Designing a minibinder against a mycobacterial PucR protein

The target is a PucR C-terminal helix-turn-helix domain-containing protein from Mycobacterium.

Target sequence: MRQFALTRPEAPNLAIGTLSSGVEGFRQSHREAESARRVALVGKREPTVIAASDPGLSIAALLSGDVAETRGWVLNVLGGLAGDEENDARLRETLRVFLSCGCSYKTAAEELNLHFNTVKYRVGRAVARRGREIGEDRLDLELALLICHWYGAAVLQPR

Starting binder: ETRYLGFSFEDKEDAKEFIEQLLEDVKDEGNEFLAEALERLLEYIDESDFEGPFVIVIEEEDEDDENVYLYAWDDENDEFVLVEDE

Computed backbone of the complex, before any changes:
């Protein structure tokens, strides 16, 4: 959960670079904040605070120049899970958190504030909708889910 | 084709938490038949003398959840019994 928030009347999306020291640290923090801002603009996110250190953000930023190709890649990895409906998003979020928790249903359930078996159910539904098991392509799966997390509808398939 | 997904629960509150969360998903998918069955299971658990553990089985066909079954532990016979709508 994000612990830091800035109240700014005209800045609905605030991007924060990692903290660094010195002149080189300053330039690095600026580059990181610019990267986060690009992702926020592509995703057209609601007002929020995003940080360069947020999971998957720097990779999403590297892909920001080719959203159409990224969308095609996301569809290839996620299959039916790439839909833009609320249920699709819920399954993707549960699967993303599950994988980030080392495939622990218990840890993911605590993170999501859900029953352990709800996570099991949703992960199973996500795998079925994707049409493929979590296997050797786990890295691609995690990246695709993070890209969906940051870019939203820009990389999803309308139903 | 047809898959059976089993989930176990320690007591009534444990099972109810799952059913309530599952209802959210099932309603969002537009599966009114399963949603109604889950609502009946919630009522049944509240009114039941069974205290747990429970097993809930979901029958899945072609990636759609079709049916749900509730099994409750019967202390007298050391077995799970299928709970009916009664």
């Amino acid at each position: 959960m994000r612990q830091f928030a800035l109240t700014r009347p005209e800045a609905p999306n605030l991007a924060i670079g990692t903290l660094s020291s010195g002149v080189e640290g300053f330039r690095q923090s600026h580059r990181e904040a610019e990267s986060a801002r690009r992702v926020a603009l592509v995703g057209k996110r609601e007002p929020t605070v995003i940080a360069a250190s947020d999971p998957g953000l720097s990779i999403a930023a590297l892909l920001s120049g080719d959203v159409a190709e990224t969308r095609g890649w996301v569809l290839n990895v996620l299959g039916g899970l790439a839909g833009d409906e609320e249920n699709d998003a819920r399954l993707r979020e549960t699967l993303r958190v599950f994988l980030s928790c080392g495939c622990s249903y218990k840890t993911a359930a605590e993170e999501l504030n859900l029953h352990f078996n709800t996570v099991k159910y949703r992960v199973g539904r996500a795998v079925a909708r994707r049409g493929r098991e979590i296997g050797e392509d786990r890295l691609d799966l995690e990246l695709a889910l993070l890209i969906c997390h940051w870019y939203g509808a820009a990389v999803l398939q309308p139903r | 084709e047809t898959r059976y997904l089993g989930f176990s629960f320690e007591d009534k509150e444990d099972a109810k938490e799952f059913i309530e969360q599952l209802l959210e998903d099932v309603k969002d998918e537009g599966n009114e038949f399963l949603a109604e069955a889950l609502e009946r299971l919630l009522e049944y658990i509240d009114e039941s003398d069974f205290e747990g553990p429970f097993v809930i089985v979901i029958e899945e066909e072609d990636e759609d959840d079709e049916n749900v079954y509730l099994y409750a532990w019967d202390d007298e016979n050391d077995e799970f019994v299928l709970v009916e709508d009664e």

All structures and outcomes here come from comparing computed predictions, and none is measured.

1. Q: What do F7N, E29F and E63D do to the starting binder? A: The variant ranks far lower, and the start remains the current lead. F7, on the binder's first strand, lies against target N117 and Y121, while E29, on its first helix, forms salt bridges with target R125 and R129. Loop residue E63 only grazes the target. No reliable complex is predicted, perhaps because a ring and a negative charge are lost together.

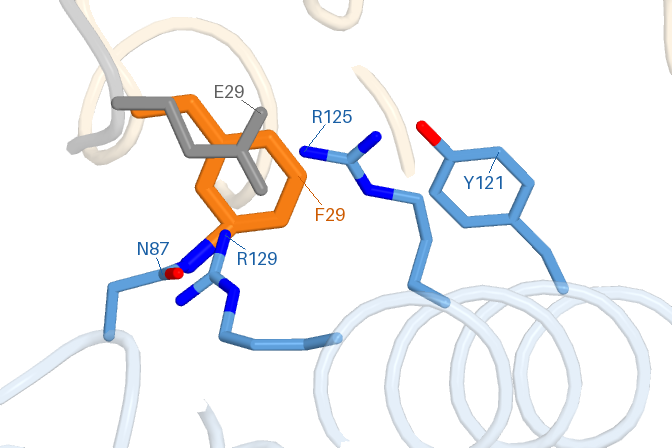
Binder mutation E29F near target N87, R125 and R129, with the old side chain gray, the new one orange and target residues blue. Only one of the repeated predictions is pictured each time, with dashes for its possible hydrogen bonds; some don't hold up in repeat predictions, and the text doesn't count them.

2. Q: How does the binder fare with E24H, E29I and E60L? A: It scores far below the current lead and cannot be placed with confidence. The original glutamates pair with target arginines: E24 with R90, E29 with R125 and R129, and E60, on the second strand, with R125. Removing these acids probably leaves the positive surface poorly matched.

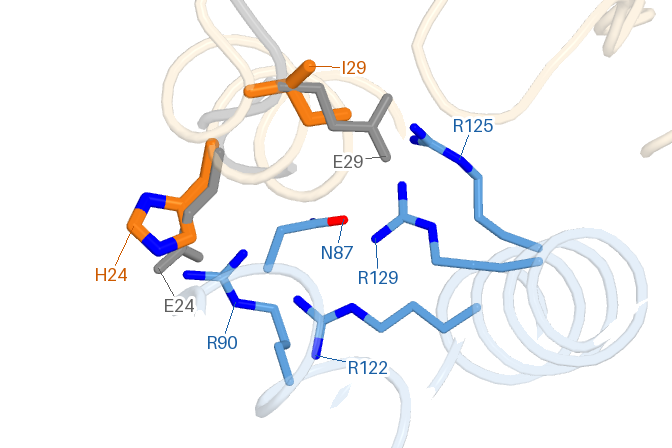
E29I and E24H with target R90, R125 and R129.

3. Q: What follows from D14N, L22K and D28S, all on the first helix? A: Together they are predicted to impair binding severely, with no dependable binding position. In the current lead, D14 hydrogen bonds to target H115, L22 rests on target Y121, and D28 pairs with target R90. Replacing a hydrophobic leucine with lysine near an arginine-rich surface is a plausible cause, though it is not tested alone.

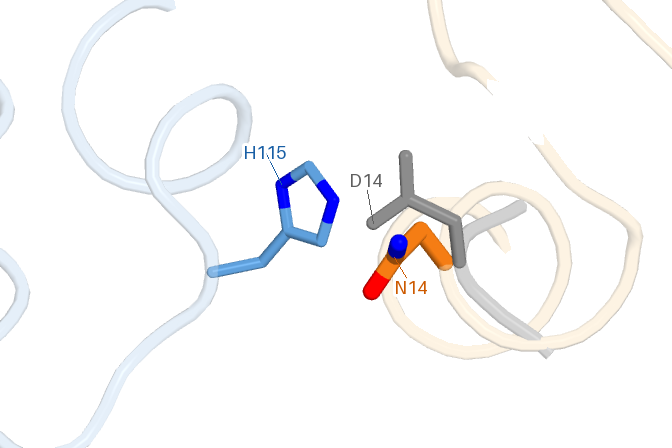
D14N beside target H115, with the variant overlaid on the earlier design's pose.

4. Q: What is the effect of L5E, V26A and D28V? A: This variant ranks higher and becomes the current lead. D28 pairs with target R90 but also sits near the negatively charged target E86. Valine instead packs against E86 and N87, which may relieve repulsion. E5 just reaches target K120, and A26 gives up a faint contact with Y121. Elsewhere, binder L22 gains contact with target T118, while binder E60 loses its salt bridge.

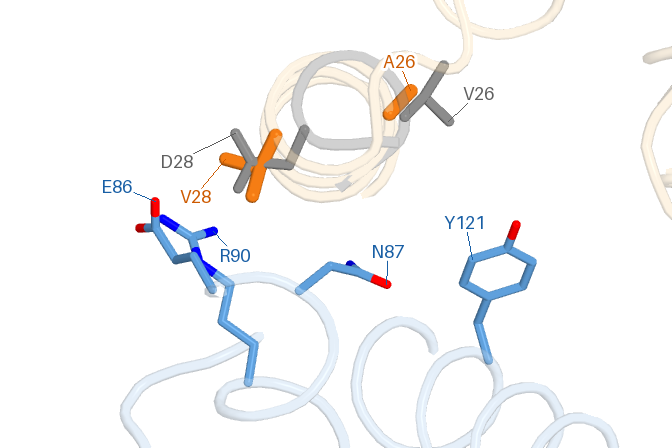
D28V and V26A with target E86, N87, R90 and Y121.

5. Q: How do F9E, E17R and D25F compare with the current lead? A: They are computed to be highly unfavorable, and the model finds no convincing complex. Binder F9 and E17 both lie against target H115, with F9 also touching N117. Binder D25 forms salt bridges with target R90 and R122. Phenylalanine cannot supply that charge, which may explain much of the drop.

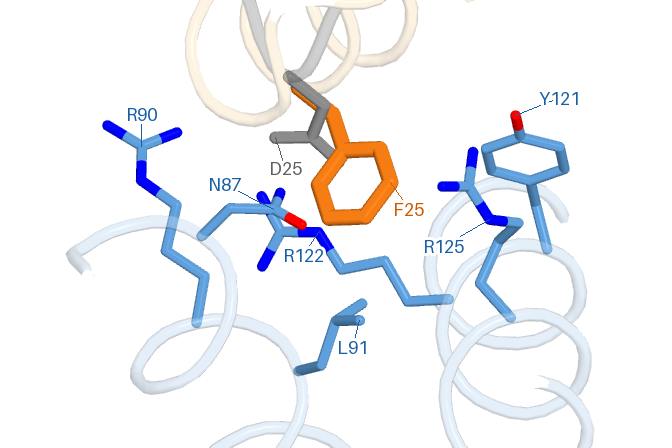
D25F near target R90 and R122, with the variant superimposed on the earlier pose.

6. Q: What happens with E17Q, L22R and L34I? A: The variant is expected to be a much weaker binder. Q17 still packs against target H115, and I34, on the second helix, loses only a marginal contact. Whereas L22 covers target T118 and Y121, R22 keeps just Y121, adding a hydrogen bond but bringing positive charge close to target R125. Binder E29 also loses its pairing with target R129. Repulsion may outweigh the new bond.

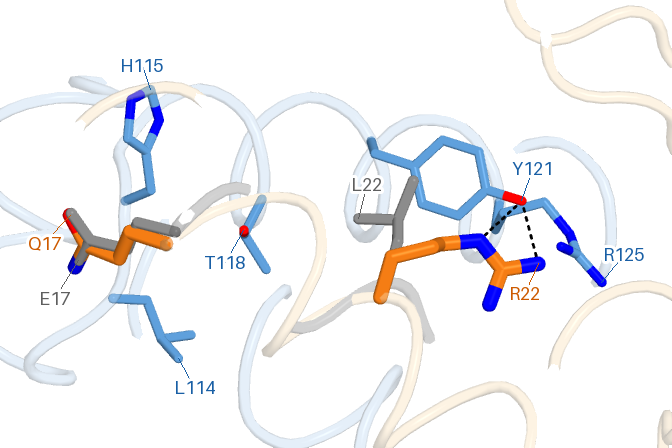
L22R and E17Q with target H115, T118, Y121 and R125.

7. Q: Where do F7Y, S8N and E24D leave the design? A: It scores above the current lead and replaces it. Y7 keeps the ring contacts with target N117, K120 and Y121. N8 retains a hydrogen bond to N117 through its backbone, and the shorter D24 still pairs with target R90. Binder V28 now also packs against R90, while binder D14 loses packing with target H115. These modest differences do not clearly explain the gain.

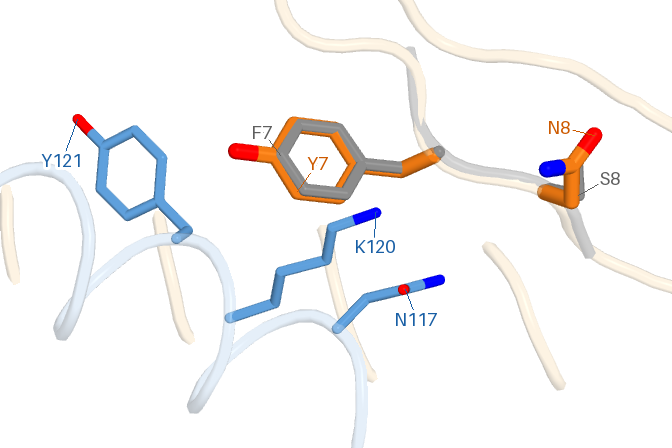
F7Y and S8N beside target N117, K120 and Y121.

8. Q: What comes of Y7F, F9I and Q21E? A: The variant ranks about level, so the current lead stays. F7 makes the same contacts as tyrosine. E21, like glutamine, packs against target L114 and T118 and hydrogen bonds to T118 and the H115 backbone. I9 loses target H115 and only brushes N117, suggesting that the ring at position 9 is dispensable.

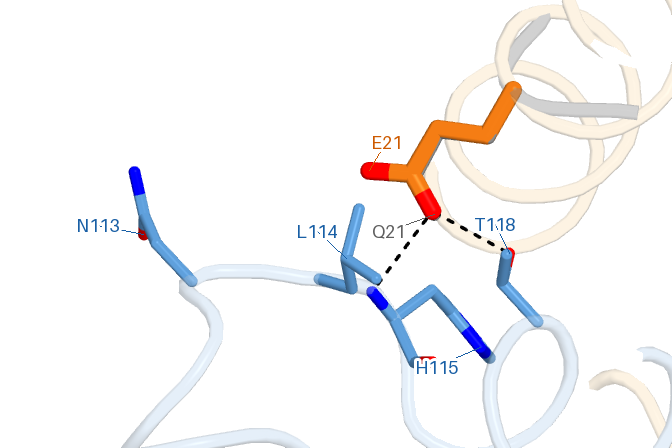
Q21E among target L114, H115 and T118.

9. Q: How does the binder respond to G6V, L22P and D24Y? A: It ranks far lower, and its position on the target shifts. V6 loses glycine's faint contact with target K120. P22 still touches target Y121 but no longer T118, and proline tends to disrupt helices. Y24 exchanges the salt bridge to target R90 for a hydrogen bond to E85 and packing against N87. Binder E17 and F18 also slip off target H115.

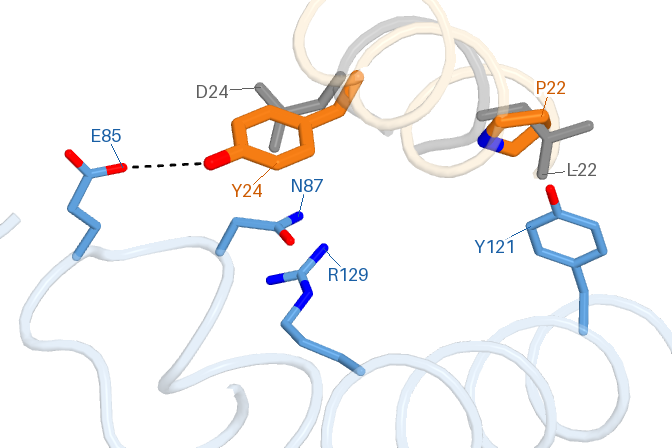
D24Y and L22P with target E85, N87 and Y121, with the old binder overlaid on the new pose.

10. Q: What do F9Y, D24Q and D25W bring? A: The variant scores far below the current lead, without a trustworthy modelled complex. F9Y adds a hydroxyl to the ring beside target H115 and N117. The helix mutations remove the acids that pair with target R90 and R122, and tryptophan adds considerable bulk. Lost charge pairing again seems a likely cause.

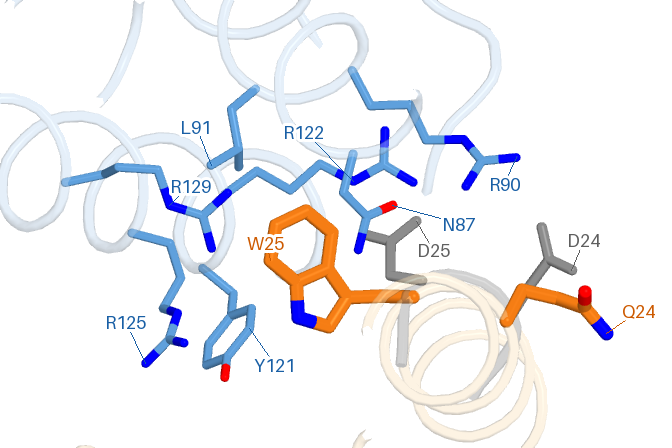
D25W and D24Q near target R90 and R122.

11. Q: What is the result of N8G, E17R and E60D? A: Predicted binding is essentially unchanged, and the current lead is kept. G8 preserves the bond to target N117, since a backbone bond needs no side chain. R17 still touches target H115, adds packing against L114 and hydrogen bonds to N113. D60 loses a marginal contact with target R125. Arginine is tolerated at 17 here, which points toward F9E or D25F as the problem in variant 5.

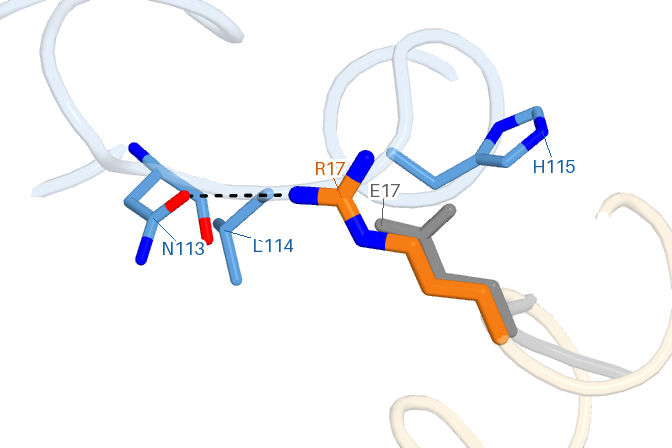
E17R with target N113, L114 and H115.

12. Q: How do N8H, F18H and D25E turn out? A: They are predicted to impair binding greatly, leaving the binder's placement uncertain. N8 bonds to target N117 through its backbone, which histidine could also do. F18 packs against target H115, N117 and T118, where a smaller, more polar ring may fit poorly. E25 keeps the charge, but its extra length could misalign it with target R90 and R122.

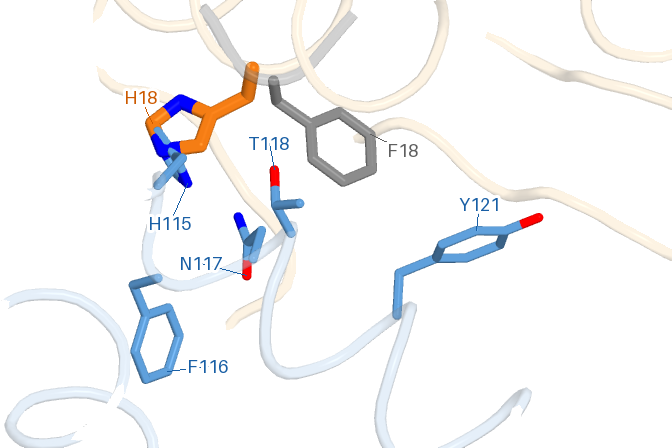
F18H near target H115, N117 and T118, with the variant overlaid on the earlier pose.

13. Q: What changes with G6Q, F9N and E66I? A: The combination is computed to be favorable and becomes the current lead. Q6 forms a backbone hydrogen bond to target K120, which glycine only grazes. N9 trades ring packing against target H115 and N117 for a hydrogen bond to N117. On the third strand, I66 gives up a hydrogen bond to target Y121 and a salt bridge to R125. Binder E5 and E63 gain packing against target K120 and R129, respectively. Better polar pairing along the first strand may drive the gain.

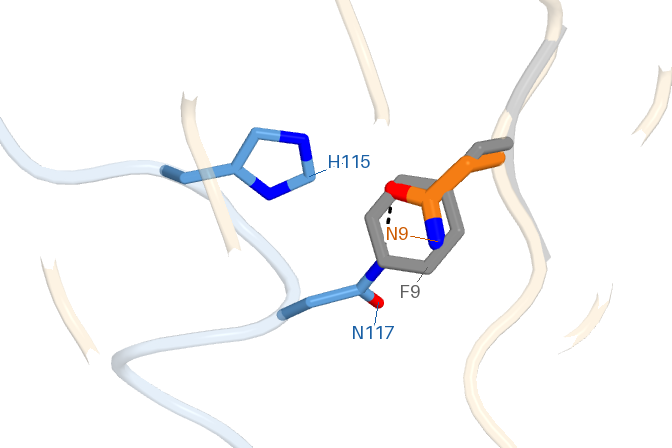
F9N beside target H115 and N117.

14. Q: What effect do R3K, N9T and E60K have? A: This variant is expected to be a weaker binder. K3 loses arginine's packing against target G124 and A128, and T9 lacks the hydrogen bond to target N117. K60 replaces a salt bridge to target R125 with a like-charge encounter. Binder E5 and Q6 also lose their hold on target K120, so the cost may be spread over several sites.

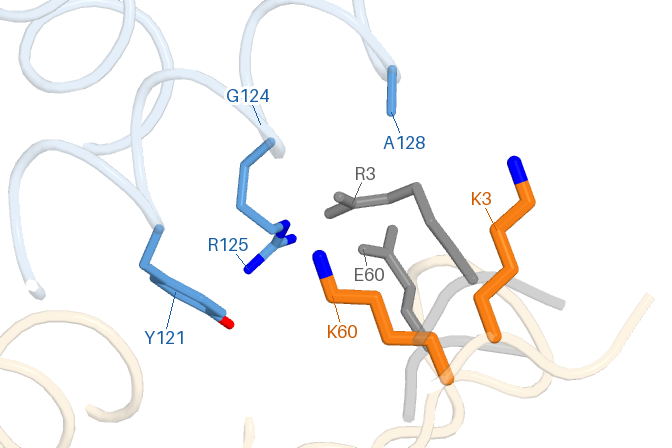
E60K and R3K with target G124, R125 and A128.

15. Q: How does the design fare with Y7I, D25T and E29Q? A: It ranks far lower, and no credible complex emerges. Isoleucine removes the ring lying against target N117, K120 and Y121. The other mutations neutralize the acids that pair with target R90, R122 and R125. Any of these losses could be responsible.

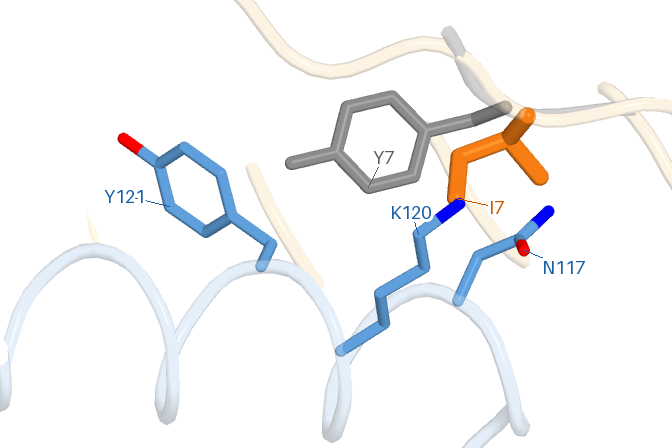
Y7I near target N117, K120 and Y121, with the variant superimposed on the earlier pose.

The best design overall is variant 13, which carries L5E, G6Q, F7Y, S8N, F9N, E24D, V26A, D28V and E66I. It ranks far above the start, and its interface is predicted with confidence.

Final binder: ETRYEQYNNEDKEDAKEFIEQLLDDAKVEGNEFLAEALERLLEYIDESDFEGPFVIVIEEEDEDDINVYLYAWDDENDEFVLVEDE

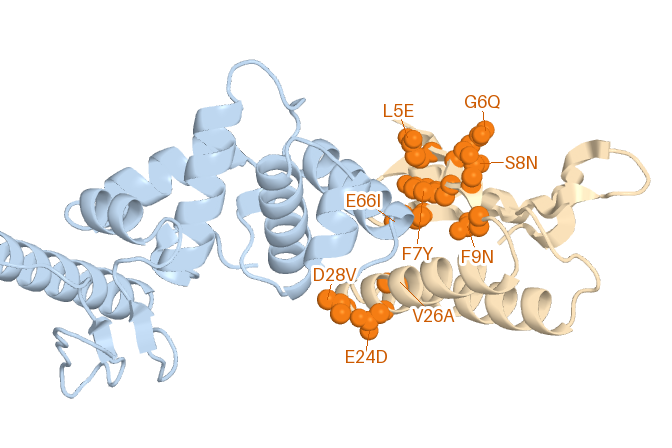
The final complex, with the target pale blue, the binder pale orange and side chains that differ from the start as orange spheres.

What does this target want from a binder? Because the mutations come in groups, each preference is an inference. The predictions favor acids facing the target's arginines: aspartate or glutamate at binder position 24 for R90, aspartate at 25 for R90 and R122, and glutamate at 29 for R125. Every variant that changes D25 or E29 ranks far lower. Near target E86, they favor valine at 28 over aspartate.

Against the target's stretch from H115 to Y121, the predictions favor phenylalanine or tyrosine at binder position 7, phenylalanine at 18 and leucine at 22. Hydrogen bonds surround this core: D14 to target H115, glutamine or glutamate at 21 to target H115 and T118, N9 to target N117, and the backbone at 6 and 8 to target K120 and N117. Positions 8 and 17 appear more forgiving. The predictions argue against positive charge at 22 or 60, proline at 22, losing the ring at 7, and neutralizing the acids at 24, 25 and 29.